The target was a DUF7734 domain-containing protein from an unclassified Limnothrix.

Target sequence: MTLLQRLERYTQGRSTEVWIVHAIVDGEPDQVMVFKGFSSSLMRPTAFDPDVPVLPPDATITAVDRAMAPFKPTEPRYLDQGLSIDHVDALLAAADC

Starting minibinder sequence: GGRPLTEKERRELEEYVVRNVSPENRNKALRILKSYFRRGGSVEEAIEGLEAFLQMAAVALYQ

Co-folded model of the target and the binder:
Amino acid sequence: MTLLQRLERYTQGRSTEVWIVHAIVDGEPDQVMVFKGFSSSLMRPTAFDPDVPVLPPDATITAVDRAMAPFKPTEPRYLDQGLSIDHVDALLAAADC
Amino acid sequence: GGRPLTEKERRELEEYVVRNVSPENRNKALRILKSYFRRGGSVEEAIEGLEAFLQMAAVALYQ
């Protein structure tokens, strides 16, 4: 199960949280929003097929932000900011995700 | 997991997307709707979830 799939599962029951995954895709910055069980890039086109990952397998995740919904970039209400993959893994494991 | 769409459900979702979603967002919308049905949702619930997601994504982009 990929990190995004785990975050999708986590947010299905947590409609008050919006997560932003920061990544490098083909050398360019990308932001993937995860909200209410779904994920989509805010910057790149989204594949039609749900079996095609939102982030390609060679993407590098650089940081993860967790915020209260709604997410307003000019006035964000972060619960956690700048989380590493290891920190997110621990949080999701504690939530059985 | 999840279940396949019925023919009626597929037509309803396709009609909704053509009528209500801009061309540049249609792949994103169809992806979300299909993912929702894999989880056992109804057409009405899938549309509600999609609208909430697209609204949140629009807020994130315009700020």

All structures and binding outcomes described here came from a structure prediction model, and none was measured experimentally.

The first variant changed M to L at position 56, in helix 3 of the binder, and its predicted affinity was lower than that of the starting design, which remained the reference. The methionine had lain against a hydrophobic patch formed by target V18, M33, F35, A69, P70 and F71. With leucine, no reliable complex was obtained, possibly because a shorter, branched side chain could not span this patch.

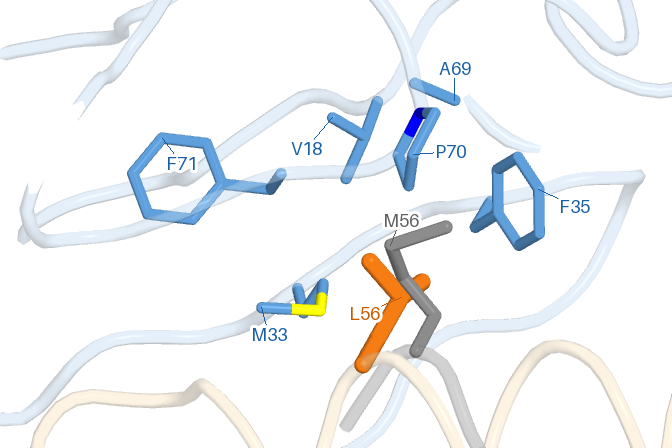
M to L at position 56 near target V18, M33, F35 and F71, with the old side chain in gray, the new one in orange and target residues in blue. Here and below, any dashes link polar atoms that lie close in one sampled model; the discussion ignores those that don't recur across predictions.

Mutating K to Q at position 28, in helix 2, was predicted to be tolerated, and the reference was unchanged. Glutamine preserved the lysine's contacts with target S40 and T46 and added a hydrogen bond to the S39 backbone. A positive charge therefore appeared dispensable here, provided the side chain could still hydrogen-bond.

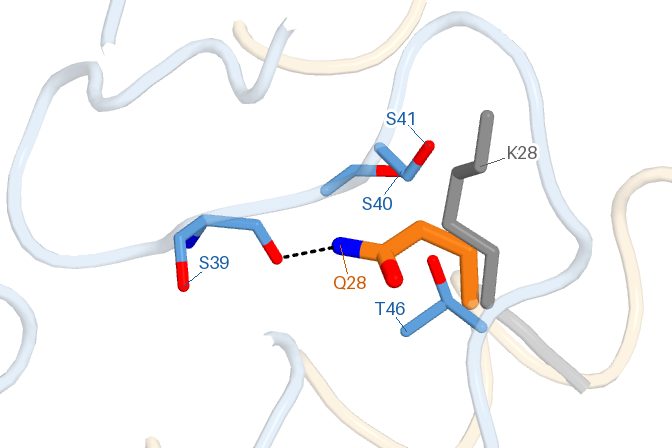
K to Q at position 28, with target S39, S40, S41 and T46.

Combining R to S at position 31 with M to N at position 56 was predicted to be damaging, and neither was retained. Binder R31, in helix 2, had hydrogen-bonded to the backbone of target loop residues A47, D49 and V52, while binder M56 had covered the hydrophobic patch. The variant could not be placed with confidence, and either of the shorter polar replacements might have been responsible.

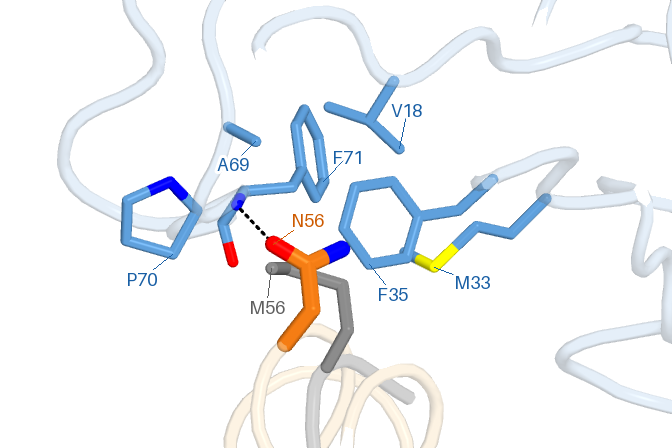
M to N at position 56, with target V18, M33, F35 and F71.

Predicted affinity was essentially unchanged by L to I at position 61, near the end of helix 3, so the reference kept its leucine. Both isomers contacted target L42, suggesting that this spot was insensitive to where the side chain branched.

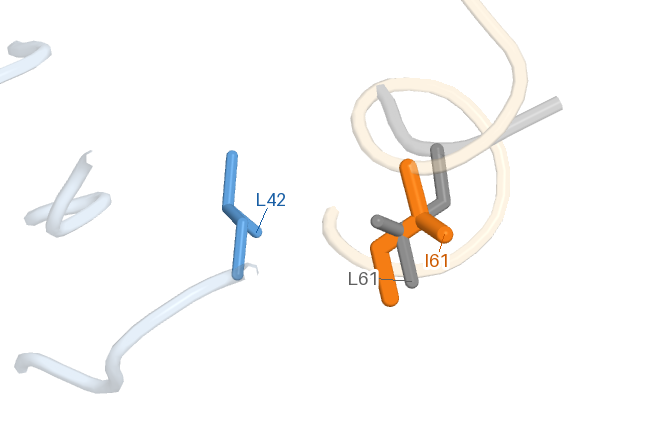
L to I at position 61, beside target L42.

The mutation K to R at position 28 was predicted to be advantageous, and this variant became the reference. Arginine still rested against target S40 and T46, but also hydrogen-bonded to S40 and to the backbone of S41. Since lysine carries the same charge, the benefit probably arose from the reach and hydrogen-bonding geometry of the guanidinium group.

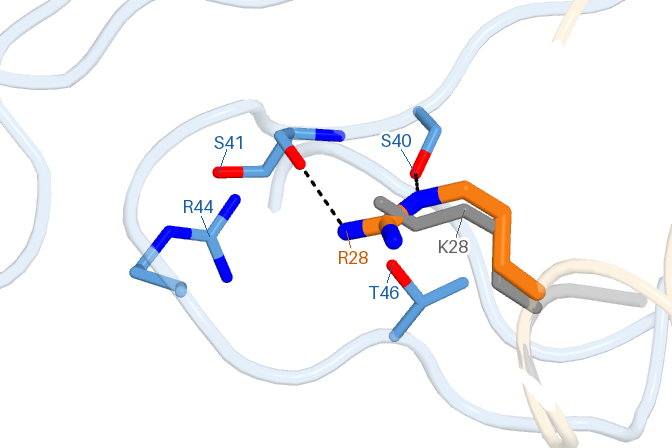
K to R at position 28, with target S40, S41, R44 and T46.

With R to T at position 31 and S to F at position 35, both in helix 2, predicted affinity was far lower, and the pair was discarded. No dependable binding mode emerged. Threonine was presumably too short to replace the arginine's bonds to the target loop, and phenylalanine may have crowded target F38, which the small serine had touched. These effects could not be separated.

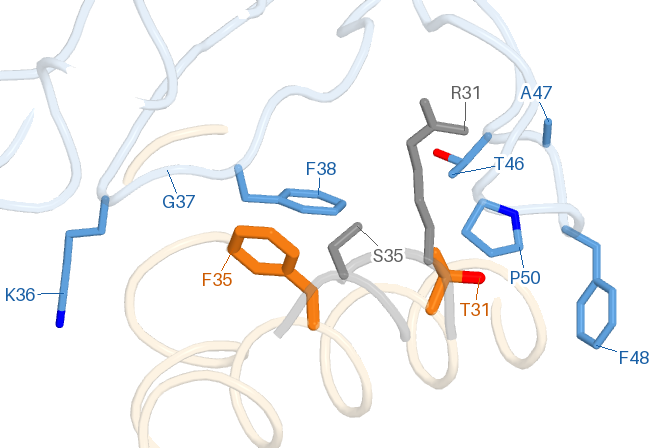
R to T at position 31 and S to F at position 35, with target F38, A47, F48 and P50.

The next variant paired S to G at position 35 with A to I at position 60 and had higher predicted affinity, so both mutations were carried forward. Glycine only grazed target F38. In helix 3, isoleucine kept the alanine's contacts with target L42 and F71 and extended to I20 and M33, while binder R31 gained a bond to the target P50 backbone. Fuller coverage of the hydrophobic surface was a plausible cause, although neither mutation was tested alone.

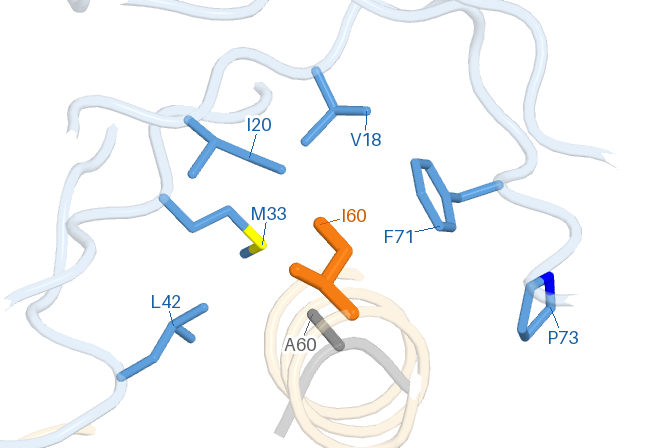
A to I at position 60, with target I20, M33, L42 and F71.

Introducing R to E at position 28 together with A to L at position 57 was predicted to be strongly damaging, and the reference stood. Glutamate hydrogen-bonded to target S40 and T46 but lost the bond to the S41 backbone, and leucine, in helix 3, met target M33 as alanine had. Binder R31 also lost its backbone bonds to target A47, D49 and P50. The charge reversal, the added bulk or both may thus have disturbed the hold of helix 2 on the target loop.

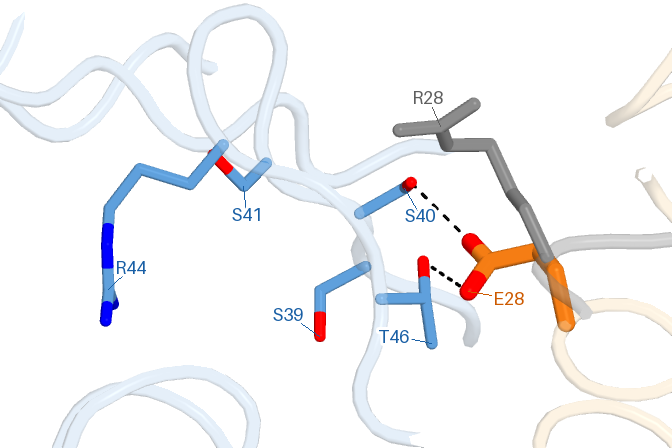
R to E at position 28, with target S40, S41, R44 and T46.

On its own, R to K at position 31 lowered predicted affinity and was not adopted. Arginine had hydrogen-bonded to the backbone of target A47, D49, P50 and V52, whereas lysine made only marginal contact with F38, P50 and V54. The salt bridge between binder R38 and target D51 also disappeared. Charge alone seemed insufficient, probably because a single amino group cannot bridge backbone carbonyls as widely as a guanidinium group.

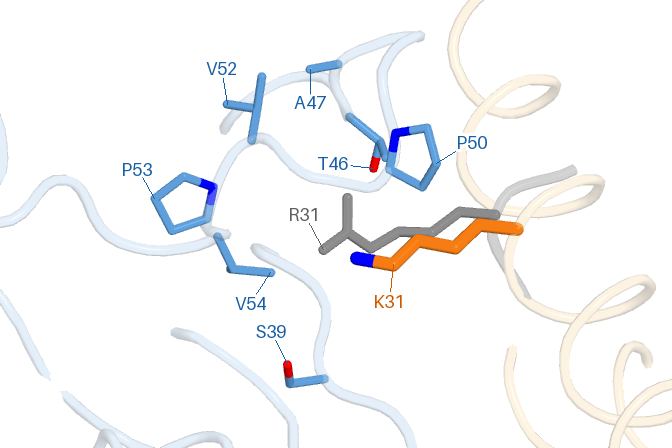
R to K at position 31, with target A47, P50, V52 and V54.

Predicted affinity was higher after G to L at position 49, in helix 3, and the reference was updated. Glycine had made no persistent contact, but leucine reached target F35, K36 and F38. Binder A52 now also met target F35, and binder R39 bonded to the target K36 backbone. Covering the aromatic rings with a nonpolar side chain apparently outweighed the losses, which included the contacts of binder M56 with target V18 and F35.

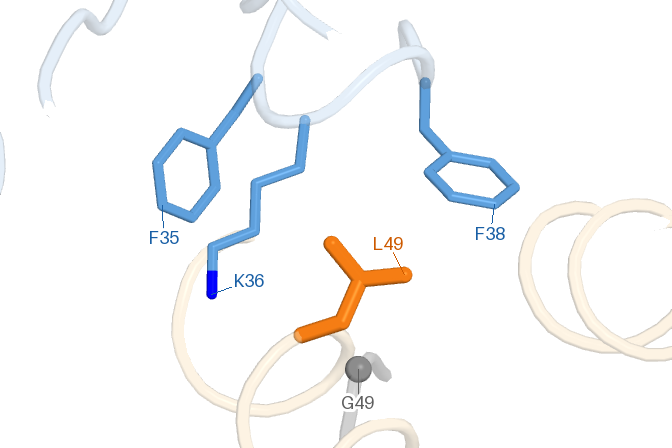
G to L at position 49, with target F35, K36 and F38.

One helical turn further along, A to Q at position 52 was predicted to be damaging and was set aside. Glutamine exchanged the alanine's contact with target F35 for a hydrogen bond to K36, and binder R28 lost a bond to the target R44 backbone. The new polar interaction may have been poor compensation, even though binder M56 regained some hydrophobic contacts.

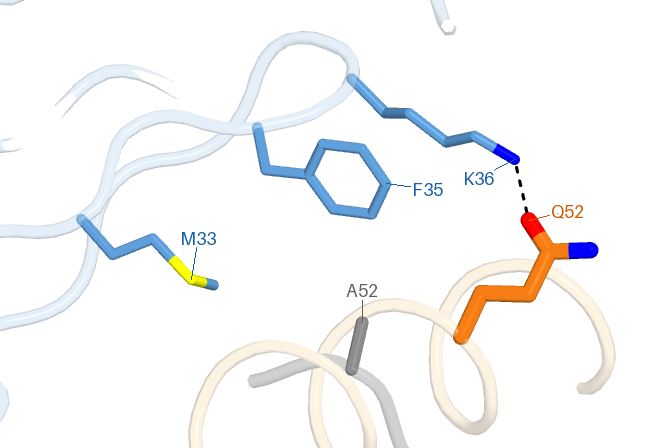
A to Q at position 52, with target M33, F35 and K36.

A variant carrying R to A at position 28 and F to M at position 53 had much lower predicted affinity and was rejected. Its position on the target was uncertain. Alanine could not supply the arginine's hydrogen bonds to target S40, S41 and R44, and methionine lacked the flat ring that had projected from helix 3 onto target M33, F35, F38, S39 and S40. Either loss could have accounted for the decline.

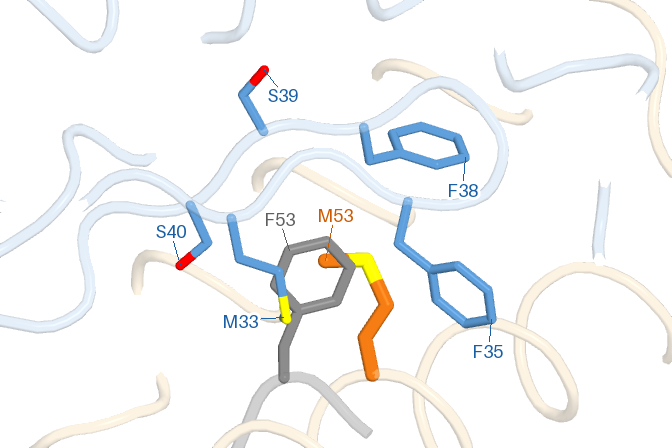
F to M at position 53, with target M33, F35, F38, S39 and S40.

Together, N to H at position 27 and F to L at position 53 gave lower predicted affinity, leaving the reference as it was. Histidine, in helix 2, preserved the asparagine's bond to the target T46 backbone and also touched P45. Of the phenylalanine's target partners, leucine retained only M33, and binder R28 separated from target S40. This pattern pointed to the missing ring, without excluding an effect of the histidine.

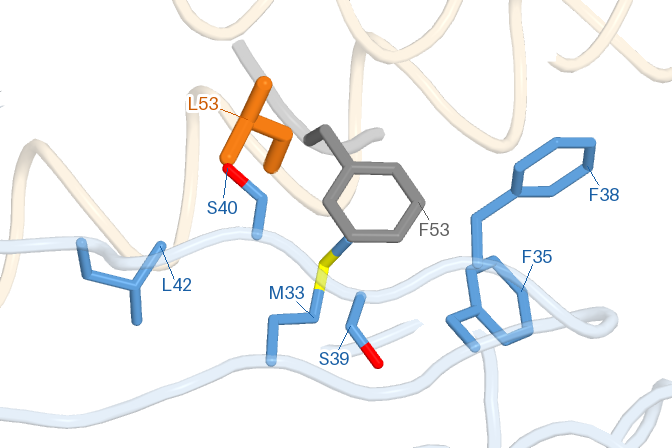
F to L at position 53, with target M33, F35, F38 and S40.

The combination of E to D at position 45 and L to A at position 61, both in helix 3, was predicted to be advantageous and became the reference. Neither acidic residue engaged the target consistently in this comparison, and alanine gave up the contact that leucine had by then made with target M43. The contacts did not explain the gain.

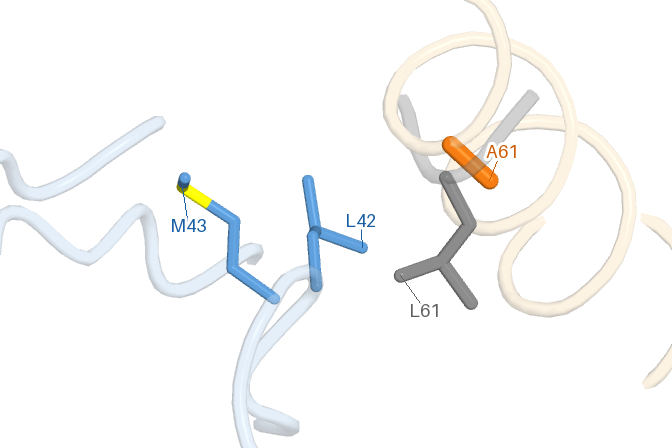
L to A at position 61, with target L42 and M43.

Reverting L to G at position 49 made predicted affinity far lower, so leucine was kept. Contact with target F35, K36 and F38 dwindled to a slight touch on F35, and binder R39 lost its bond to the target K36 backbone. This agreed with the forward mutation and supported a substantial role for nonpolar packing at this site.

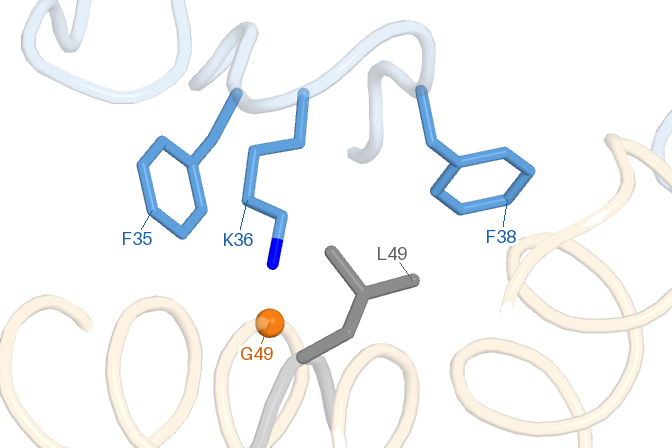
L to G at position 49, with target F35, K36 and F38.

Changing N to Q at position 27 was predicted to be tolerated but did not displace the reference. The longer amide maintained the hydrogen bond to the target T46 backbone and added contact with F48. Asparagine, histidine and glutamine had now all formed this bond, suggesting that it placed few demands on side-chain shape.

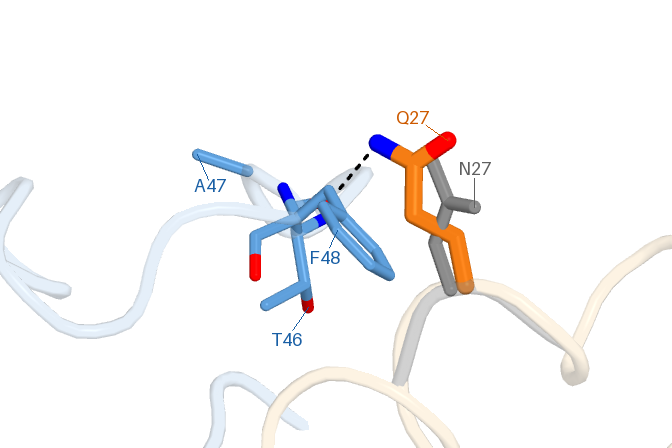
N to Q at position 27, with target T46, A47 and F48.

When R to Q at position 28 accompanied F to K at position 53, the result was predicted to be severely damaging, and both were dropped. The model found no convincing arrangement of the complex. Glutamine had earlier performed like lysine, so it probably forfeited the advantage of arginine. The other mutation would have put a charge where a ring had met target M33, F35 and F38, a likely further cost.

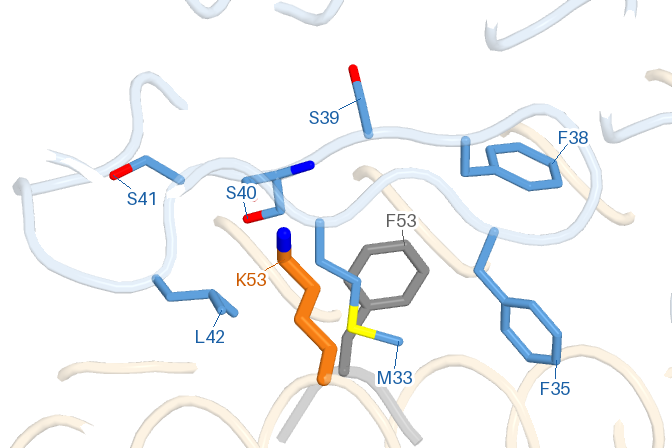
F to K at position 53, with the variant superimposed on the earlier design's pose beside target M33, F35, F38 and S40.

In helix 2, Y to L at position 36 gave higher predicted affinity and was incorporated into the reference. Both side chains contacted target F38, so the local contacts offered no clear explanation. Elsewhere, binder R28 left target S40, settled against S41 and R44 and bonded to the L42 backbone. The smaller residue may have allowed the helix to sit somewhat differently.

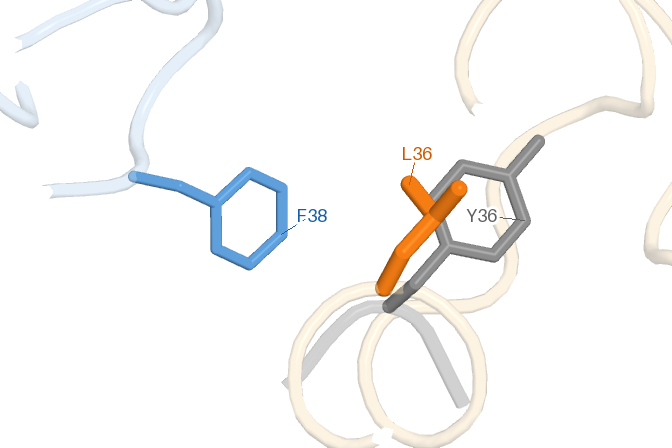
Y to L at position 36, beside target F38.

Predicted affinity was much lower with R to I at position 31 and I to Q at position 32, and the reference was retained. At position 31, isoleucine touched target A47 and F48 but could not reproduce the arginine's backbone bonds to S39, A47, D49, P50 and V52. At position 32, glutamine replaced nonpolar contact with target S40 by a hydrogen bond. Loss of the arginine was the likelier cause, given the earlier result with lysine alone, but the glutamine may have contributed.

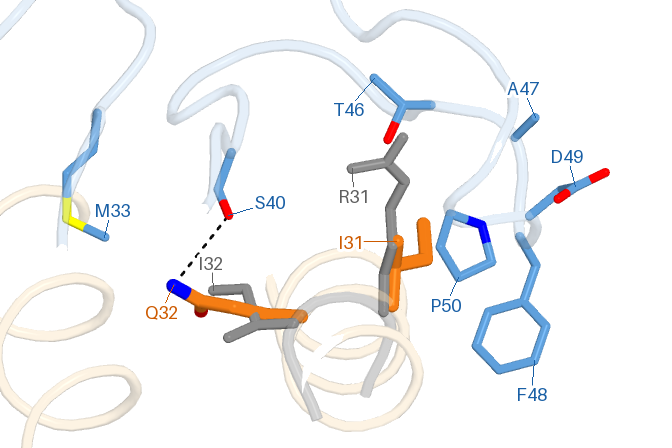
R to I at position 31 and I to Q at position 32, with target S40, A47, F48, D49 and P50.

The best design overall was therefore the variant that introduced Y to L at position 36. It also carried K to R at position 28, S to G at position 35, E to D at position 45, G to L at position 49, A to I at position 60 and L to A at position 61. Its predicted affinity was far higher than that of the starting design, and its interface was modelled with confidence.

Final minibinder sequence: GGRPLTEKERRELEEYVVRNVSPENRNRALRILKGLFRRGGSVEDAIELLEAFLQMAAVIAYQ

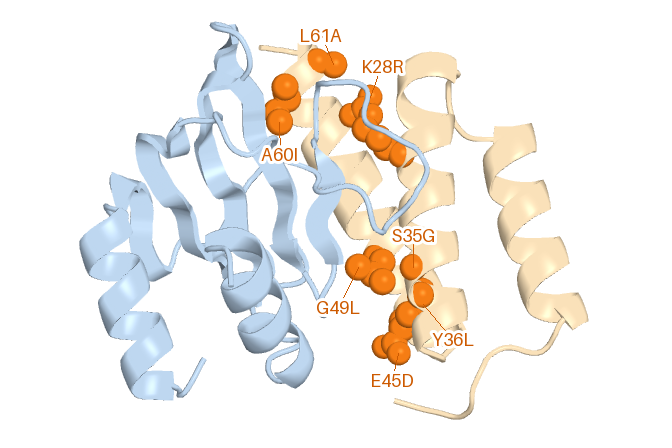
The whole final complex, with the target in pale blue, the binder in pale orange and side chains that differ from the start as orange spheres.

Taken together, the predictions favored a binder that offered hydrogen bonds to the target backbone from helix 2 and nonpolar side chains from helix 3. In helix 2, arginine was preferred at position 31, where it bonded to target S39 and the loop from A47 to V52, and at position 28, where it bonded to target S41, L42 and R44. Lysine matched it at neither site. Position 27 accepted either amide, and leucine was preferred to tyrosine at position 36, against target F38.

In helix 3, the predictions favored leucine at position 49 over target F35 and F38, phenylalanine at position 53 beside target M33, and methionine at position 56 against target V18, M33 and F71. Isoleucine at position 60 and glycine at position 35 were supported only as a pair, as were aspartate at position 45 and alanine at position 61. The changes to avoid were replacing R31, returning position 49 to glycine, placing glutamine at position 52 and shortening M56. Replacing F53 or making position 28 acidic also appeared unfavorable, although these were examined only alongside other mutations.